# Design review: a nanobody against a PROP1-like PPR domain protein

Target, a PROP1-like PPR domain-containing protein from fabids (possibly a single domain): MAMASSANKKKPKNNQTPESQFSCNLNFYSKSKDLHSAISLYDTALSQSTRLNQHHFNTLLYLCSISLNDPSTKDLSLRYGFRVFDHMVSNGIKTQ

Starting binder, a 120-residue nanobody: EVQLAESGGGLVEPGGSLRLSCAASGRTSGDFFTGWGRQAPGKQRELVATIINYDLEAYVDSVKGRFTISRDNAKNTVYLQMNSLKPEDTAVYYCNALPIGLGGNVYLSWGQGTQVTVSS

This is the structural model for those sequences.
Amino acid sequence: MAMASSANKKKPKNNQTPESQFSCNLNFYSKSKDLHSAISLYDTALSQSTRLNQHHFNTLLYLCSISLNDPSTKDLSLRYGFRVFDHMVSNGIKTQ
Amino acid sequence: EVQLAESGGGLVEPGGSLRLSCAASGRTSGDFFTGWGRQAPGKQRELVATIINYDLEAYVDSVKGRFTISRDNAKNTVYLQMNSLKPEDTAVYYCNALPIGLGGNVYLSWGQGTQVTVSS
């Protein structure tokens, strides 16, 4: 009976899809309420044409909404709130 | 779920004005992304104006300076003031809303639409 070793714990899996990687990182940044990292993740996904789903949009928009109350993140939240919202609407129109 | 009802559409001459209203009912607590889209015959629906909460607005370039979105949270109503109307503004106008803070796969809701026709 061969058991899995711990040999792979130091290396990230390199066969994940861009969408799977995005979901994993977004969930992490969502739990930490880290808008700046979530925005950077979003911009990277755009540059790579990564497909986003409704959960991704809801998470990004929620983070933008709660970050509007902090003066240090208000401008970023506003700009990306509109950008992400426009993206979500355009995506929904094309997929119906 | 939120339910949306548009009103205020009609026939107007070029250069004229209309004010659209969108009444929201159902679960409307918390912050909203809400706004207006439009669809001309044979065309895809496009965004026109968006408001976040009650004071943060954005517009598509073709309507900037002519259209103004506003929100009355006490009445759960969003307005679109359309001035200097042009024939190319002719479309069915739909309001939309996304309630924030509920989590999960909450989808953007759209109303049933109100016709705006700009013709001489």

The site lies on the target's helices, between Gln54 and Lys94. It includes polar residues such as Asn58 and Ser65 and hydrophobic ones such as Leu61, Phe82, Phe85 and Met88. The nanobody meets it with all three CDR loops and part of its framework.

All structures and binding changes here are computed predictions, not observations. Each round makes replacements in the best binder so far, called the reference. Numbering is sequential along each chain and follows no antibody scheme.

## Round 1: leucine 108 to phenylalanine

Leu108, in the binder's CDR3, rests against the target's Phe85, Met88 and Val89. With phenylalanine in place, the binder is predicted to underperform the reference. No reliable pose emerges, but a rigid aromatic ring may be too bulky for this spot.

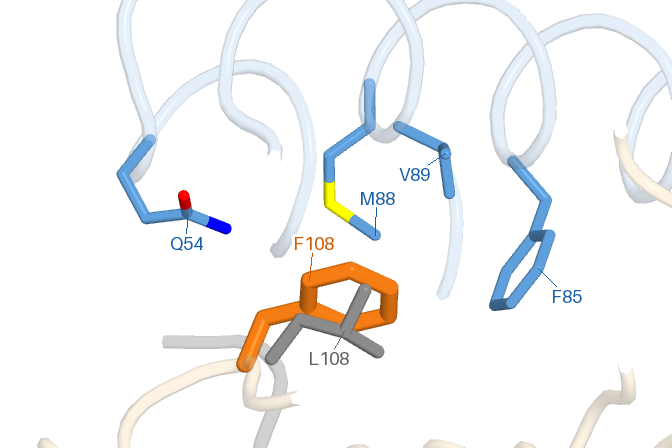
Leucine 108 to phenylalanine near Phe85, Met88 and Val89, with the old side chain gray, the new one orange and target residues blue. These views use one predicted model apiece and draw its polar contacts as dashes; the description keeps to bonds found in a majority of the models.

## Round 2: glutamate 57 to methionine, isoleucine 100 to threonine

Glu57 in CDR2 grazes the target's Phe82, while Ile100 in CDR3 packs against its Tyr62 and Ser65. The computed verdict on this pair is strongly detrimental, and the variant's position is uncertain. Threonine may give up useful nonpolar contact, though the two effects cannot be separated.

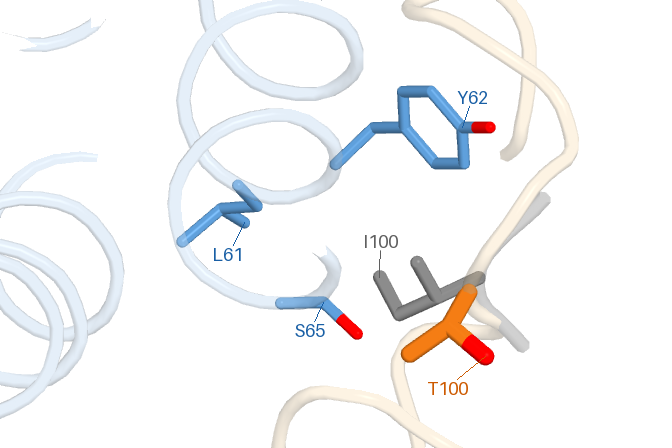
Isoleucine 100 to threonine, overlaid on the earlier pose, with the target's Leu61, Tyr62 and Ser65.

## Round 3: isoleucine 52 to proline, leucine 108 to lysine

Ile52 in CDR2 lies against the target's Gly81 and Phe82, and Leu108 covers its Phe85, Met88 and Val89. The predicted outcome, compared with the reference, is a large loss, with no dependable pose. Proline could distort CDR2, and lysine brings a charge to a hydrophobic patch. Either might be responsible.

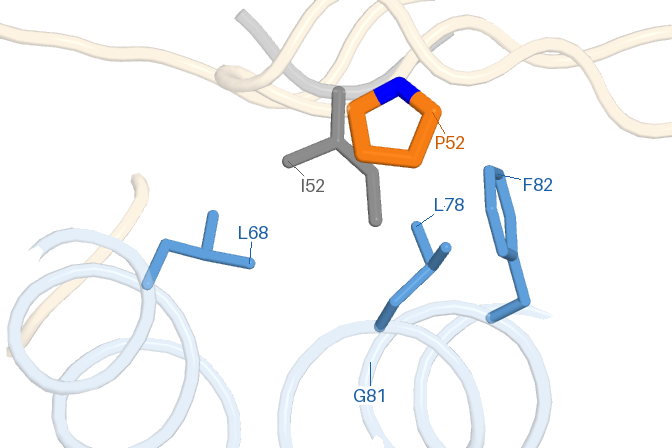
Isoleucine 52 to proline, overlaid on the earlier pose, with the target's Leu68, Leu78, Gly81 and Phe82.

## Round 4: aspartate 31 to tyrosine

Asp31 in CDR1 forms a hydrogen bond with the target's Ser65. In the tyrosine variant, modelled binding is weaker than in the reference.

Tyr31 finds no lasting contact. The binder's Phe32 settles against the target's Cys64, Ser65 and Leu68, while its Leu98 leaves the target's Met88. The new packing apparently does not make up for what is lost.

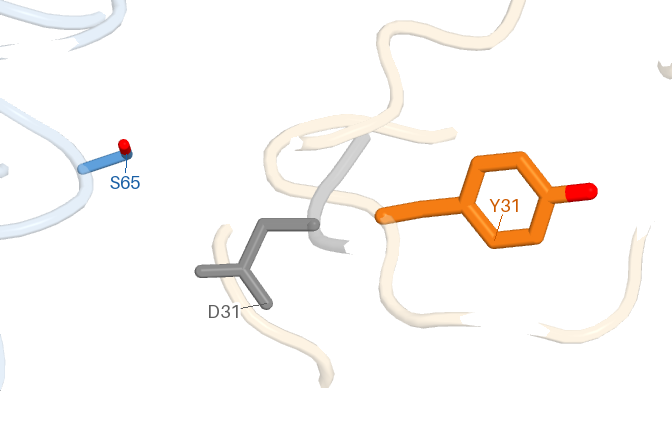
Aspartate 31 to tyrosine beside the target's Ser65.

## Round 5: leucine 108 to alanine

Leu108 still sits on the target's Phe85, Met88 and Val89. The sequence containing alanine is expected to bind far more loosely, and it cannot be placed with confidence. A methyl group probably leaves the patch uncovered. Together with phenylalanine, this suggests a need for a medium-sized side chain.

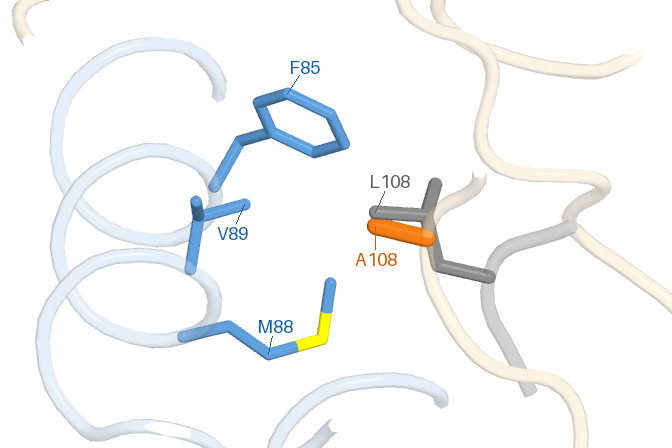
Leucine 108 to alanine facing the target's Phe85, Met88 and Val89.

## Round 6: asparagine 96 to aspartate

Asn96, at the base of CDR3, only brushes the target's Phe85. With aspartate in place, the binder is predicted to fall far short of the reference, and no clear pose results. So light a contact does not explain this, though burying a charge beside an aromatic ring could be costly.

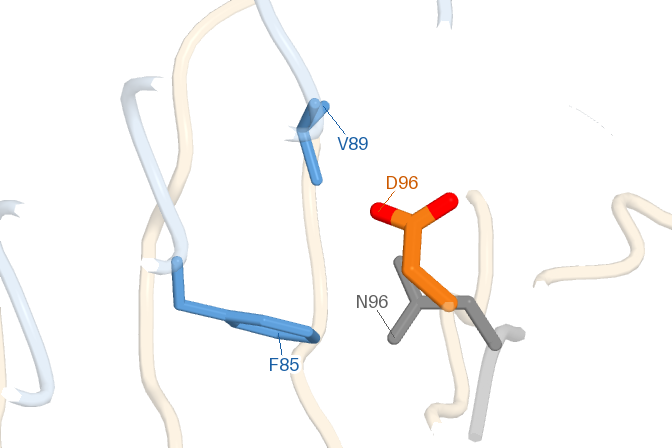
Asparagine 96 to aspartate near the target's Phe85 and Val89.

## Round 7: phenylalanine 33 to arginine, glycine 104 to arginine

Phe33 in CDR1 packs against the target's Leu61, Gly81 and Phe85. Gly104 in CDR3 makes a backbone hydrogen bond to the target's Asn58. The computed verdict is heavily detrimental, and the binding mode is unresolved. Arginine seems ill suited to the nonpolar surroundings of position 33, but replacing a flexible glycine could also strain CDR3.

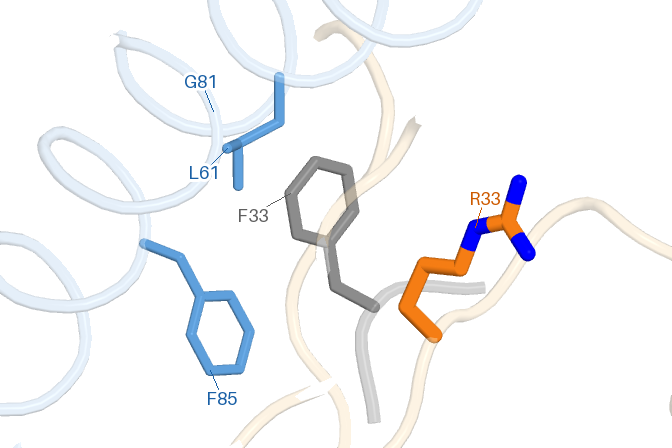
Phenylalanine 33 to arginine, overlaid on the earlier pose, with the target's Leu61, Gly81 and Phe85.

## Round 8: asparagine 105 to threonine, leucine 108 to isoleucine

Asn105 in CDR3 skims the target's Gln54, His55 and Asn58, and Leu108 contacts its Phe85, Met88 and Val89. The predicted outcome is a gain, and this variant becomes the reference, carrying both replacements forward.

Thr105 packs against the target's Gln54, while Ile108 keeps Phe85 and Met88 but lets go of Val89. The binder's Leu98 now reaches the target's Phe85 and its Ile100 reaches Asn58, although Gly104 loses its hydrogen bond. Isoleucine preserves leucine's size and hydrophobicity, and the loop may seat better overall. Neither replacement can be credited alone.

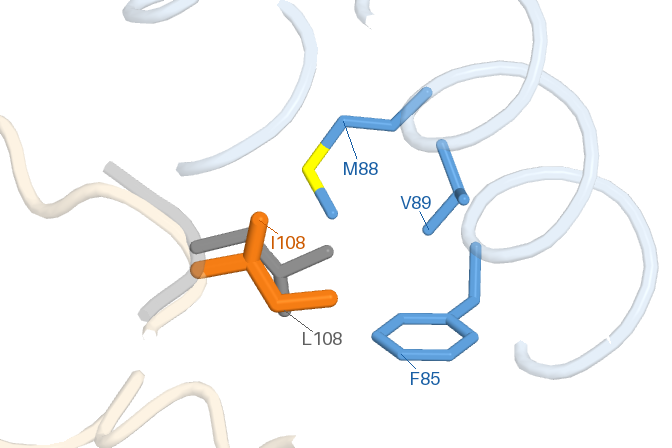
Leucine 108 to isoleucine with the target's Phe85, Met88 and Val89.

## Round 9: isoleucine 52 to serine, leucine 98 to glutamate

In this reference, Ile52 has only glancing contact with the target's Leu68, Gly81 and Phe82. Leu98 in CDR3 presses on the target's Phe85 and Met88. Modelled binding is much weaker in the variant, which has no trustworthy pose. Both replacements exchange a hydrophobic side chain for a polar one, so either could undermine the packing.

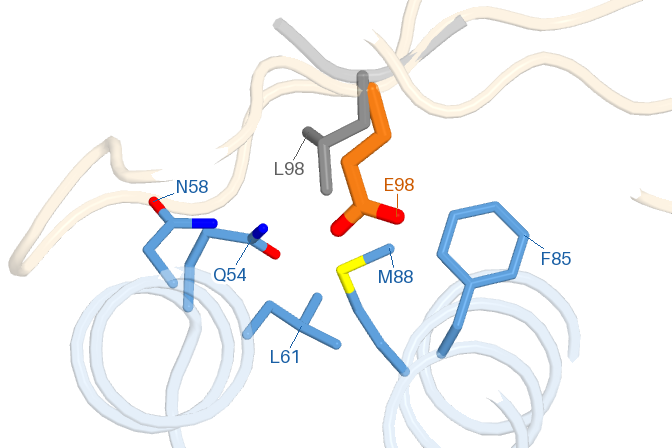
Leucine 98 to glutamate, overlaid on the earlier pose, with the target's Leu61, Phe85 and Met88.

## Round 10: isoleucine 100 to alanine, glycine 101 to proline

Ile100 now lies against the target's Asn58, Leu61 and Tyr62, and the neighbouring Gly101 just reaches Tyr62. The sequence containing both replacements is expected to bind much more loosely, with its placement left in doubt. Alanine removes packing surface and proline restricts the backbone. As in round 2, shrinking Ile100 is a plausible cause that is not tested alone.

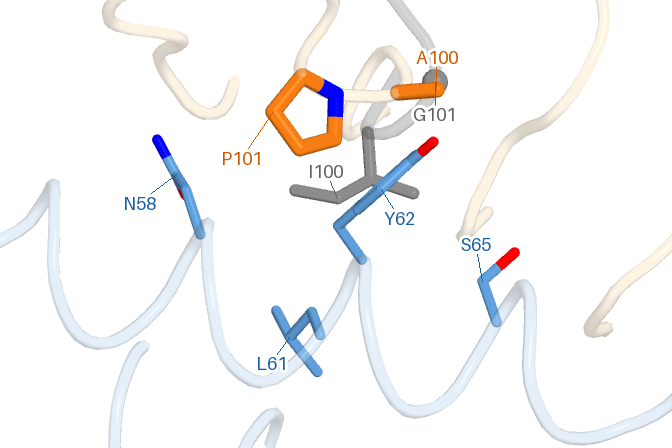
Isoleucine 100 to alanine and glycine 101 to proline near the target's Asn58, Leu61, Tyr62 and Ser65.

## Round 11: tyrosine 107 to aspartate

Tyr107 in CDR3 leans on the target's Gln54. With aspartate in place, the binder is predicted to underperform the reference.

Asp107 still touches Gln54, but the binder's Thr105 loses its packing there and Val106 its backbone hydrogen bond to the same residue. Ile100 also parts from the target's Asn58. The tyrosine ring may help hold this stretch of loop in position.

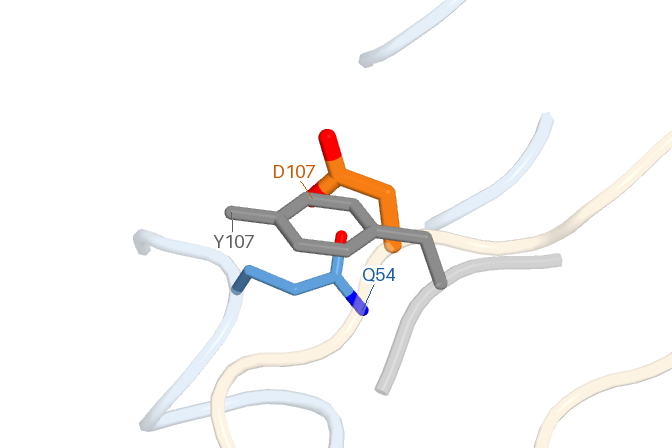
Tyrosine 107 to aspartate beside the target's Gln54.

## Round 12: phenylalanine 33 to serine

Phe33 spans the target's Leu61, Gly81 and Phe85. The computed verdict on serine is strongly detrimental, and no convincing pose is found. Glycine has no side chain, so Gly81 likely leaves a hollow that a ring can fill and serine cannot. Here the loss belongs to position 33 alone.

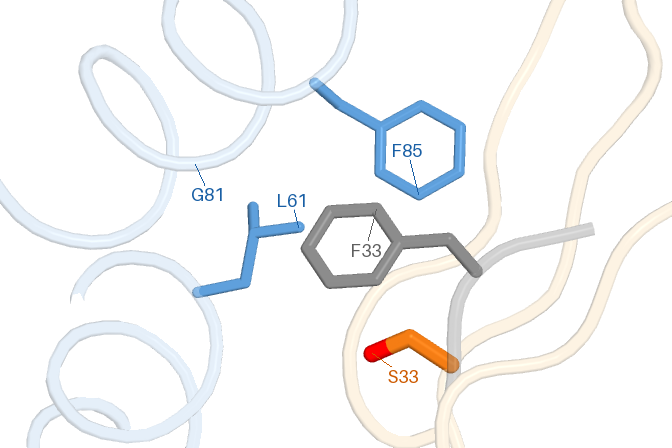
Phenylalanine 33 to serine with the target's Leu61, Gly81 and Phe85.

## Round 13: leucine 56 to aspartate

Leu56 in CDR2 touches the target's Leu68. The predicted outcome for aspartate is a gain, and the variant becomes the reference, adding Asp56 to Thr105 and Ile108.

Asp56 keeps the Leu68 contact and forms a salt bridge with the target's Lys74. Elsewhere, the binder's Leu47 gains a backbone hydrogen bond to the target's Asp86, Ile52 packs against Ser65, and Val60 meets Phe82. The charge probably helps because it has an opposite charge to pair with at the edge of the hydrophobic surface.

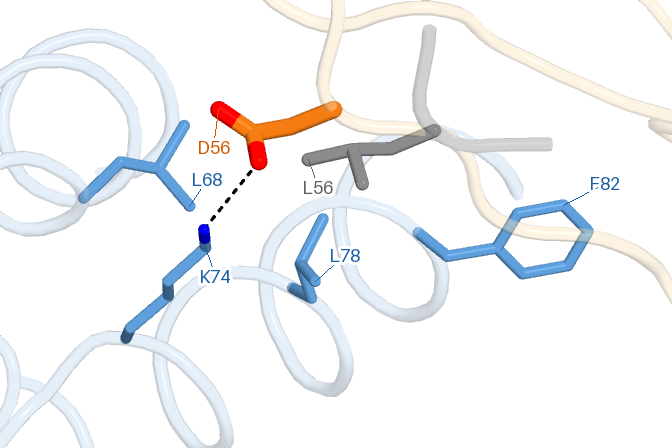
Leucine 56 to aspartate with the target's Leu68, Lys74, Leu78 and Phe82.

## Round 14: phenylalanine 33 to serine, with Asp56 present

Phe33 contacts the target's Leu61, Gly81 and Phe85 in this reference too. In the serine variant, modelled binding is far weaker, and the pose is again uncertain. The added salt bridge apparently cannot substitute for the ring's packing.

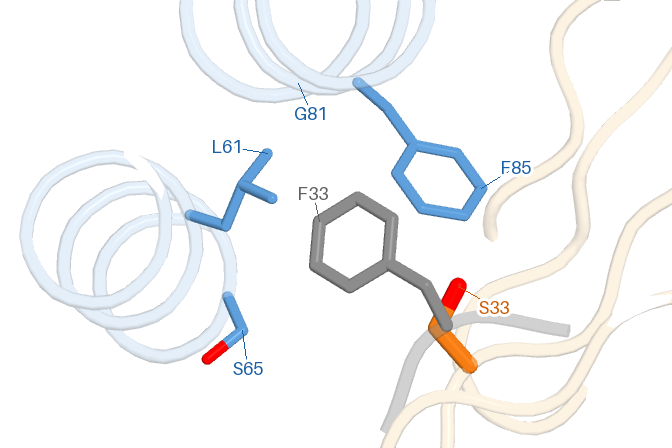
Phenylalanine 33 to serine, overlaid on the earlier pose, with the target's Leu61, Ser65, Gly81 and Phe85.

## Round 15: isoleucine 52 to threonine

Ile52 now nestles among the target's Ser65, Leu68 and Leu78. The sequence containing threonine is expected to bind far more loosely.

Thr52 retains only Leu68. The binder's Asn53 loses its hydrogen bond to the backbone of the target's Ser65, and Asp56 shifts its packing from Leu68 to Leu78. In CDR3, Leu98 replaces Ile100 against the target's Leu61, and Val106 packs on Asn58. Threonine is branched like isoleucine but smaller and polar, so nonpolar bulk seems to matter here, consistent with the proline and serine variants.

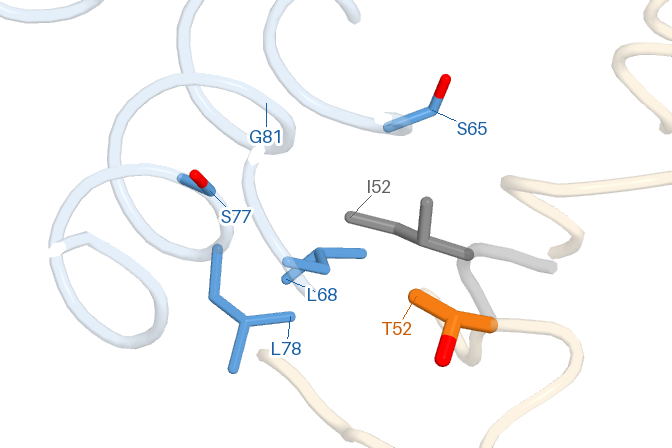
Isoleucine 52 to threonine near the target's Ser65, Leu68 and Leu78.

## Round 16: isoleucine 52 to threonine, alanine 58 to methionine

Ile52 contacts the target's Ser65, Leu68 and Leu78, while the binder's Ala58, also in CDR2, sits on the target's Phe82. With both replacements in place, the binder is predicted to trail the reference by a wide margin.

Thr52 again keeps only Leu68, and Met58 stays on Phe82. The binder's Phe32 gains the target's Cys64, Ser65 and Leu68, but Phe33 leaves Leu61, and the hydrogen bonds from Leu47 and Asn53 disappear. Threonine alone already gives a large predicted loss, which methionine does not rescue.

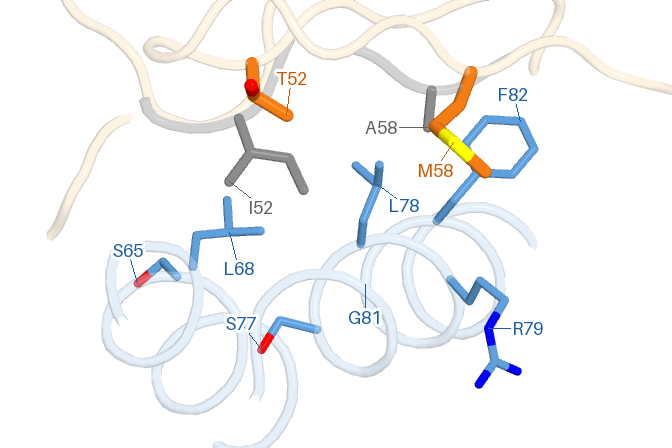
Isoleucine 52 to threonine and alanine 58 to methionine near the target's Leu68, Leu78 and Phe82.

## The resulting design

The best design comes from round 13 and carries leucine 56 to aspartate, asparagine 105 to threonine and leucine 108 to isoleucine. It is predicted to bind far better than the start, with moderate confidence in the modelled interface.

Final sequence: EVQLAESGGGLVEPGGSLRLSCAASGRTSGDFFTGWGRQAPGKQRELVATIINYDDEAYVDSVKGRFTISRDNAKNTVYLQMNSLKPEDTAVYYCNALPIGLGGTVYISWGQGTQVTVSS

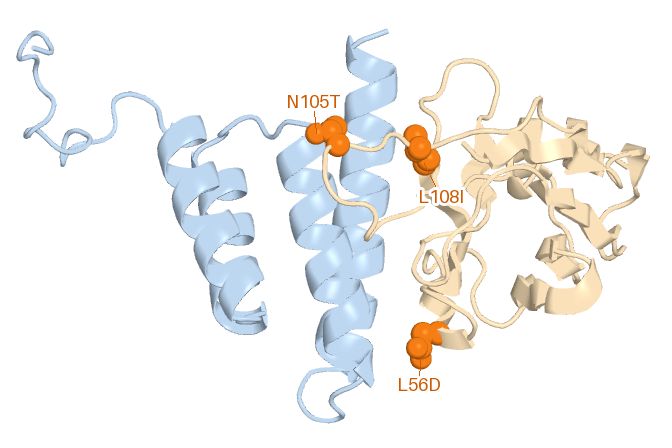
The whole final complex, with the target pale blue, the binder pale orange and the replaced side chains as orange spheres.

## What this target wants from a binder

The predictions favor well-fitted hydrophobic side chains over the middle of the site. These are an aromatic ring at binder position 33 against the target's Leu61, Gly81 and Phe85, isoleucine at 52 against Leu68 and Leu78, and a medium aliphatic residue at 108 against Phe85 and Met88. Leu98 and Ile100 also look worth keeping, though the evidence comes only from paired replacements.

At the edges, the predictions favor aspartate at 56 to pair with the target's Lys74, and tyrosine at 107 beside its Gln54, with threonine at 105 supported only in combination with Ile108. They disfavor small polar residues at 33 and 52, alanine or phenylalanine at 108, tyrosine at 31, and aspartate at 96 or 107. A new charge looks most promising where the target offers it a partner.